# Substitutions in a nanobody against a DsrE family protein

The target is a DsrE family protein from Desulfovibrio: MADALCLHIDANDPARLRLALKNARNYLTVVGEAPVTLLANGPAVNLFTAPNPELEAMAAELTGKGVRIELCQFALNEHKITPEQLWSCCTVVPAGMGALVEMQRKGYAYVKP

The starting nanobody, numbered sequentially along its chain, is: QVQLVESGGGLVQAGGSLRLSCAASGFTYSPSYMAWYRQAPGKEREWVAAIVTVSGYIRYADSVKGRFTISRDNAKNTVYLQMNSLKPEDTAVYYCNVVVLDGGGDPSNYWGQGTQVTVSA

A model of the two together, with the target as the first chain:
């Protein structure tokens, strides 16, 4: 199994999410199978509540291939987002920075698109 | 070339029902996301319902939940919207929306021309 990859976004910018999703897909295309997580904190969590057909379709394809999309609970609280508002492909972690530290300790390569 | 054709719109009294259809053809890749949007006069287009085809996950706008049902016929490449308990505020042009991902994961986003739904009091 290829090296694990962490993609980290924090801006409420659809172009950053699109790039992160393409990075994940391209990596898996080259390596076949690897643990891949996209972690969103800060304002980026807002991206996962809005109707955006292209981005939701891309995210759903990748999570169907085993990519994890993790959102920071502190960021969700700050932006007043409830779990019912999120795309189904998303999961929530207690603290985004904690998840990032843990992934790096587990040997994930860290990339911020 | 990709074509989306909506049908089933019309005039109906409040409390009535309509079933919208969107026939999709010309795709090289299977649709990944299929949805209905609507636009009332003087308002912005709003999302109504969607189905994420790979997972079968279905979502509805709060304003239609419990009254509208989205469904799909894979054999005919058609998506439906069953609209029950219609209200005058449901009056709008209804648009079919389809997203297809190519082999590189790049999305192409397609829209139909729309079908008018008018709900009289």
């Amino acid at each position: 199994m290829a090296d694990a990859l962490c993609l980290h976004i924090d801006a409420n910018d659809p172009a950053r999410l699109r790039l992160a999703l393409k990075n994940a897909r391209n990596y898996l295309t080259v390596v076949g199978e690897a643990p891949v997580t996209l972690l969103a904190n800060g304002p980026a969590v807002n991206l996962f509540t809005a109707p955006n057909p292209e981005l939701e379709a891309m995210a759903a394809e990748l999570t169907g291939k085993g990519v994890r999309i993790e959102l920071c609970q502190f960021a969700l609280n700050e932006h007043k987002i409830t779990p019912e508002q999120l795309w189904s492909c998303c999961t929530v972690v207690p603290a985004g920075m904690g998840a990032l530290v843990e992934m790096q300790r587990k040997g994930y390569a860290y990339v911020k698109p | 070339q990709v074509q989306l054709v909506e049908s089933g719109g019309g005039l109906v009294q409040a409390g009535g029902s309509l079933r919208l259809s969107c026939a999709a053809s010309g795709f090289t890749y299977s649709p990944s996301y299929m949805a209905w949007y609507r636009q009332a006069p003087g308002k912005e287009r709003e999302w109504v319902a969607a189905i994420v085809t790979v997972s079968g996950y279905i979502r509805y706008a709060d304003s239609v939940k419990g009254r509208f049902t989205i469904s799909r016929d894979n054999a005919k490449n058609t998506v439906y919207l069953q609209m029950n308990s219609l209200k005058p505020e449901d009056t709008a042009v209804y648009y079919c929306n389809v997203v297809v991902l190519d082999g590189g994961g790049d999305p192409s986003n397609y829209w139909g021309q729309g079908t008018q739904v008018t709900v009289s009091a």

All structures and binding effects here are inferred by computation, not measured.

## Y33F

What happens when the binder's Y33, in CDR1, loses its hydroxyl?

Y33F is predicted to impair binding. The tyrosine rests against target P53 and E56, whereas the phenylalanine design cannot be placed reliably, so the hydroxyl may matter. The starting sequence remains the working design.

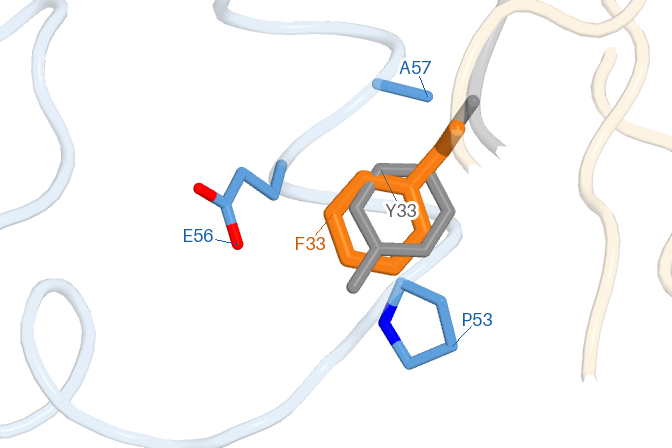
Y33F near target P53, E56 and A57, with the old side chain gray, the new one orange and target residues blue. Here and below, any dashes link polar atoms that lie close in one sampled model; the text follows the consensus of the predictions, so the two can differ.

## Y57G

How does replacing a CDR2 tyrosine with glycine affect binding?

Y57G is expected to help, and it enters the working design. The tyrosine lies against target S88, which glycine only grazes. Elsewhere, binder Y37 meets target P53 and binder R59 meets target W87. A backbone hydrogen bond to target R25 shifts from binder G103 to G105, and binder D106 loses its salt bridge to target K22. Removing the ring may let the nanobody settle more closely.

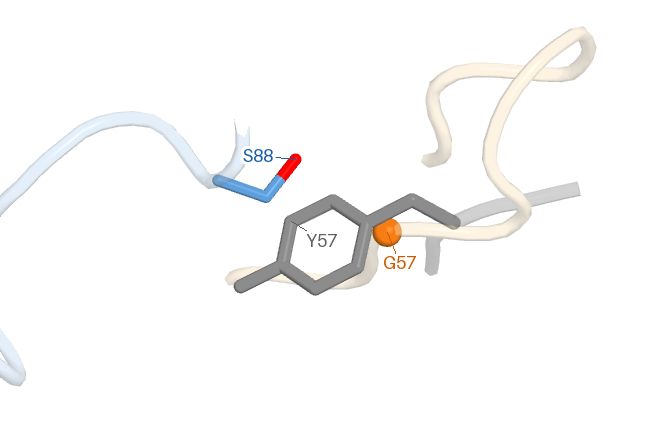
Y57G beside target S88.

## L101I

Does moving a side-chain branch in CDR3 matter?

L101I is predicted to improve binding and is kept. Both isomers contact the target's helical A57, M58 and E61. Binder S32 gains a hydrogen bond to target E61 and binder Y33 reaches target A57, while binder V99 leaves target E54. Isoleucine's shape may seat the neighboring CDR1 better on this helix.

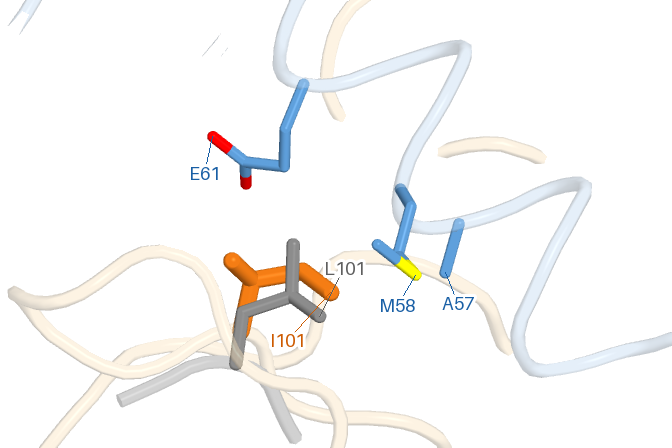
L101I with target A57, M58 and E61.

## Y33N/G105K

What follows from asparagine in CDR1 together with lysine in CDR3?

Y33N/G105K is expected to hurt badly and is dropped. In the working design, Y33 covers target P53, E56 and A57, and the G105 backbone hydrogen-bonds to target R25. The new design has no dependable binding arrangement. Losing the ring or placing a positive charge near that arginine could be responsible.

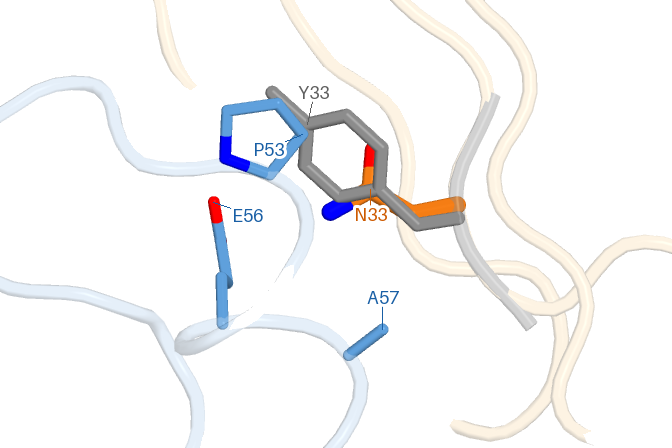
Y33N with target P53, E56 and A57.

## D106E

What does lengthening an acidic CDR3 side chain do?

D106E leaves predicted binding about the same, so aspartate stays. Its salt bridge to target R25 gives way to one between glutamate and target K22, plausibly an even trade. The backbone bond to target R25 returns from binder G105 to G103, and binder S32 loses its bond to target E61.

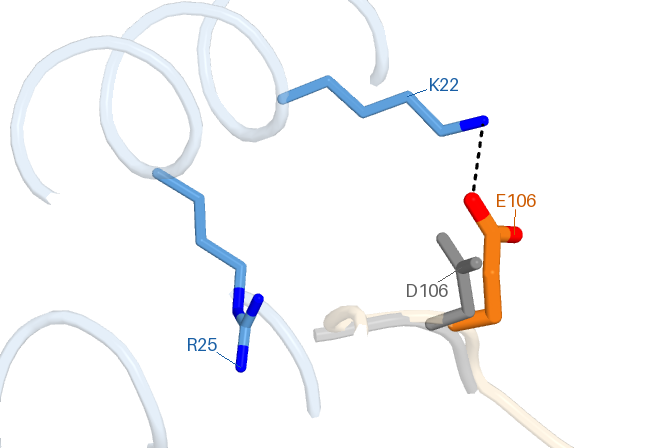
D106E with target K22 and R25.

## Y33F with G57 and I101

How does phenylalanine at CDR1 position 33 fare in the current working design?

Here Y33F is predicted to impair binding severely and is not kept. The ring still meets target P53, E56 and A57. However, binder V52 shifts from target E56 to A60, binder S55 loses a hydrogen bond to target S88, and binder D106 loses its bridge to target R25. The hydroxyl may influence overall seating, though the ring's own contacts do not explain the loss.

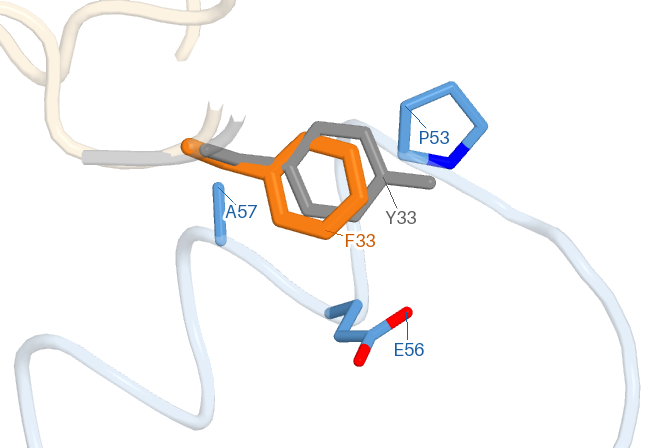
Y33F beside target P53, E56 and A57.

## G57R/G105A

What if glycines in CDR2 and CDR3 both acquire side chains?

G57R/G105A is expected to hurt greatly, so both glycines stay. Binder G57 skims target S88 and binder G105 bonds to target R25 through its backbone, but the substituted design finds no convincing placement. Crowding at position 57 or reduced flexibility at 105 could explain this.

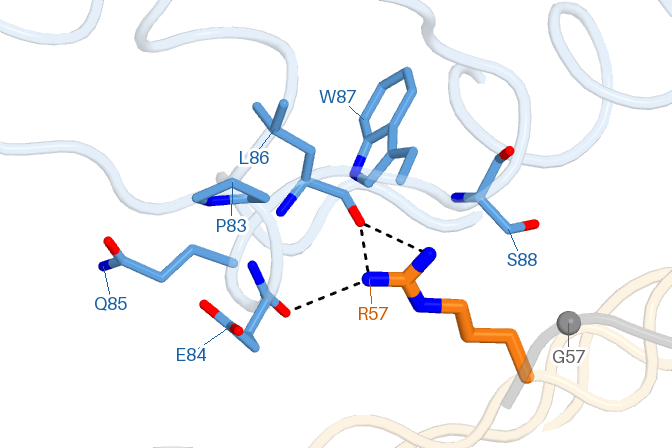
G57R with target residues P83 through S88.

## S32V/G104N

What comes of pairing valine in CDR1 with asparagine in CDR3?

S32V/G104N is predicted to improve binding, and both substitutions join the working design. V32 trades serine's hydrogen bond to target E61 for nonpolar contact spanning target A57 and E61. Where G104 only brushes target R25, the N104 backbone bonds to target K22.

The backbones of binder D102 and G103 now hold target R25 in place of binder G105, and binder D106 switches its bridge from target R25 to K22. Better helix packing, the rearranged loop or both may account for the gain.

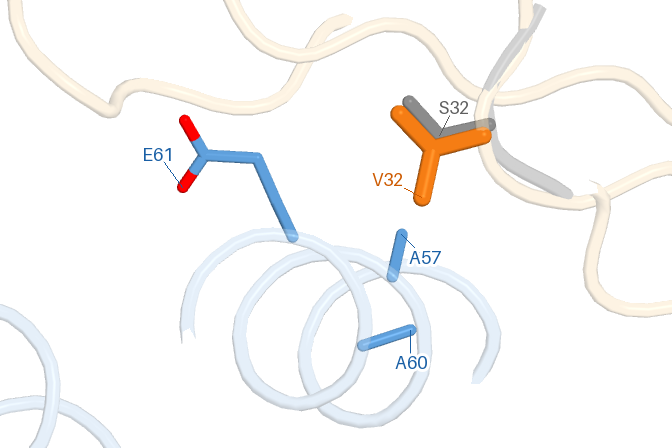
S32V with target A57, A60 and E61.

## D106E with V32 and N104

Does glutamate at position 106 behave differently in this CDR3?

D106E is again expected to make little difference and is left out. Either acid pairs with target K22, suggesting that charge matters more than length. Binder N104 loses its backbone bond to that lysine at no evident cost.

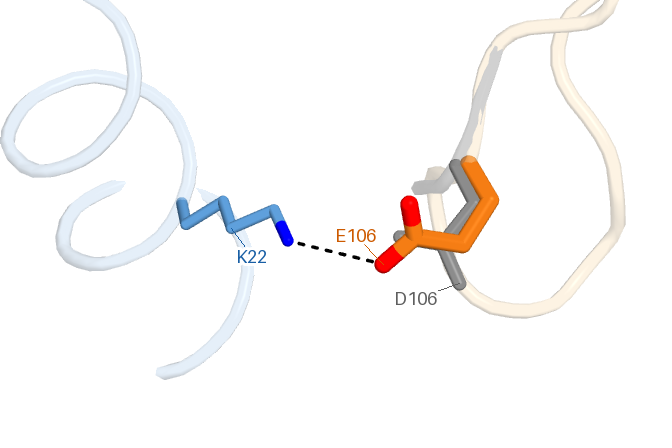
D106E beside target K22.

## R59K/V99P

How does the binder respond to lysine in CDR2 plus proline in CDR3?

A large impairment is predicted for R59K/V99P, which is discarded. Binder R59 forms a salt bridge with target E56 and leans on target W87, while binder V99 sits against target P53 and A57. No reliable complex emerges after the change. Lysine lacks arginine's flat head group and proline constrains the backbone, so either could be at fault.

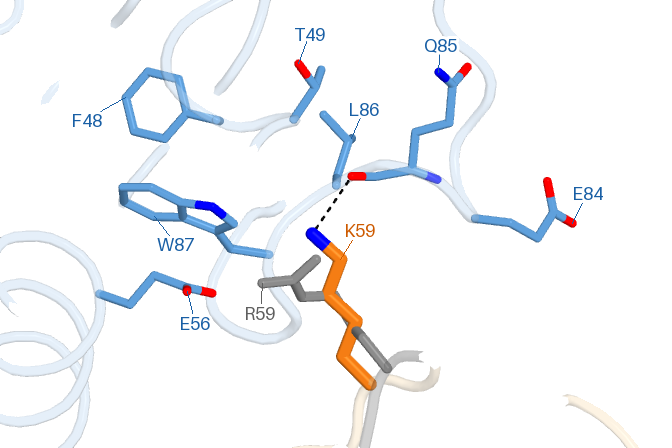
R59K with nearby target residues, including E56 and W87.

## N104D

What is the effect of a negative charge at CDR3 position 104?

Predicted binding is essentially unchanged by N104D, and asparagine stays. Both residues hydrogen-bond to target K22 through the backbone, which may be why the side-chain charge adds nothing.

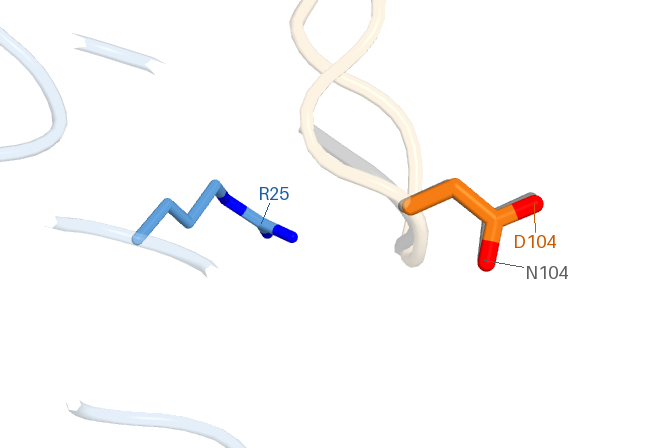
N104D near target R25.

## G57Q

How does glutamine compare with glycine at CDR2 position 57?

G57Q is expected to hurt substantially and is set aside. Glutamine turns a marginal contact with target S88 into packing and a hydrogen bond, but binder D102 loses its backbone bond to target R25. As with tyrosine, a bulky side chain here may cost more in overall fit than it gains locally.

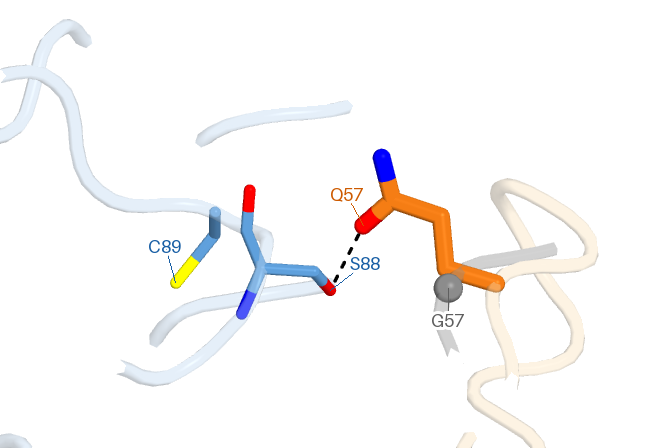
G57Q with target S88 and C89.

## S55G

What about glycine at CDR2 position 55?

S55G is predicted to be neutral and is not adopted. Serine makes only glancing contact with target S88 and glycine has no lasting partner, so there seems little to lose.

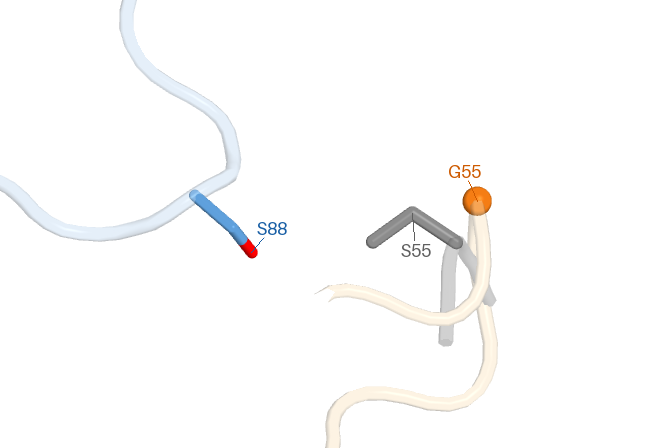
S55G near target S88.

## V32I

Does an extra carbon at CDR1 position 32 change anything?

V32I is expected neither to help nor to hurt, so valine remains. Isoleucine retains the contact with target A57 but loses that with target E61, suggesting some latitude in nonpolar shape.

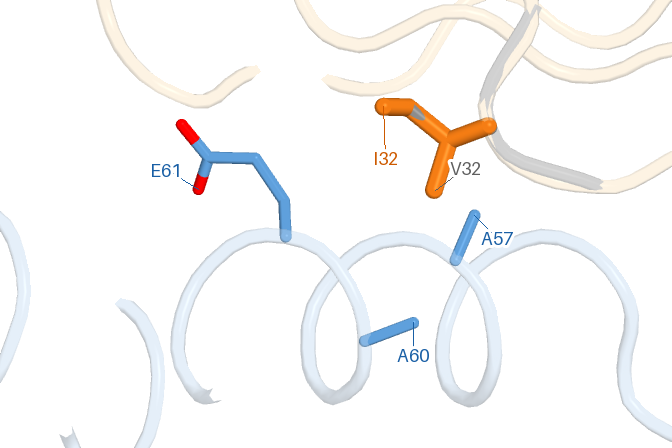
V32I with target A57, A60 and E61.

## V99M

What happens with methionine at CDR3 position 99?

V99M is predicted to impair binding sharply and is rejected. Valine nestles against target P53 and A57, while the methionine design has no trustworthy placement. The space beside these small residues may not accommodate a longer chain.

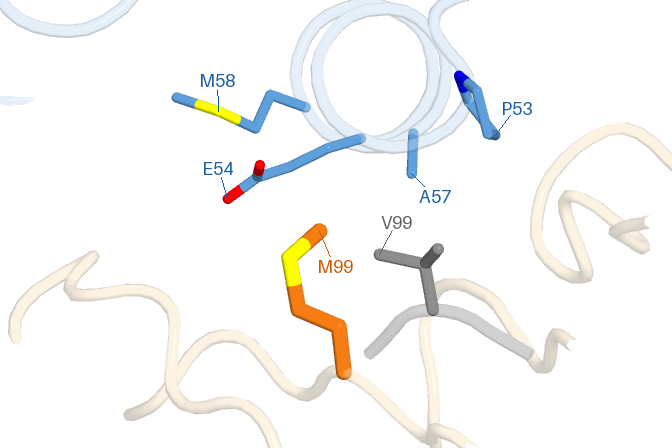
V99M with target P53, E54, A57 and M58.

## Y33H/I101F

How do histidine in CDR1 and phenylalanine in CDR3 fare together?

Y33H/I101F is expected to hurt considerably, leaving the working design unchanged. H33 still touches target P53 and E56 and hydrogen-bonds to the latter, but gives up target A57. F101 keeps isoleucine's partners. Binder V99 gains packing and binder N109 a hydrogen bond at target E54, yet binder V32 leaves target A57 and E61, and binder Y37 leaves target P53. Either substitution could be disturbing this surrounding packing.

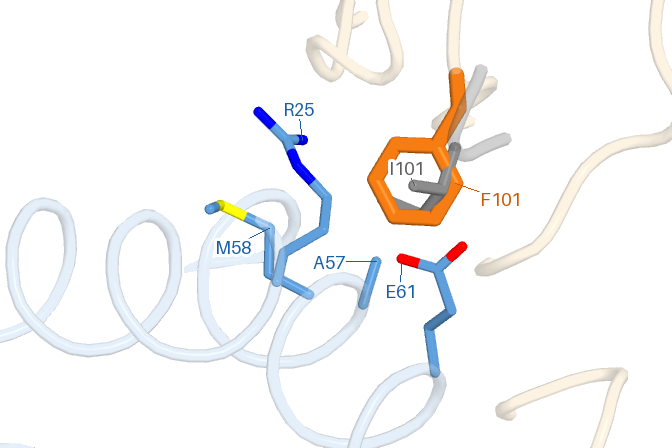
I101F with target R25, A57, M58 and E61.

## Y57G/L101I/S32V/G104N

The best design overall carries these four substitutions and is predicted to bind far better than the start: QVQLVESGGGLVQAGGSLRLSCAASGFTYSPVYMAWYRQAPGKEREWVAAIVTVSGGIRYADSVKGRFTISRDNAKNTVYLQMNSLKPEDTAVYYCNVVVIDGNGDPSNYWGQGTQVTVSA

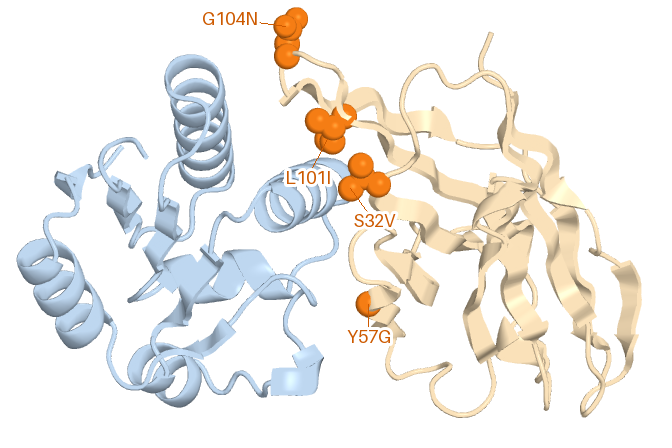
The whole final complex, with the target pale blue, the binder pale orange and side chains that differ from the start as orange spheres.

## What this target wants from a binder

The predictions favor closely fitted packing along the target helix from P53 to E61. On the binder, that means tyrosine at 33, valine at 99, isoleucine at 101 and valine or isoleucine at 32. Binder Y37, V52, N97, P107 and N109 surround this patch, with framework W47 against target P51.

Polar contacts flank the modelled packing. Binder R59 pairs with target E56 and rests on target W87. The binder backbone from 102 to 104 engages target R25 and K22, and either acid at binder position 106 pairs with that lysine.

The predictions also favor glycine at binder position 57, even over larger residues that make more local contact. They argue against removing the Y33 hydroxyl or putting methionine at 99. Replacing G105, or introducing K59, P99 or F101, is predicted to hurt in paired substitutions, so the individual effects remain uncertain.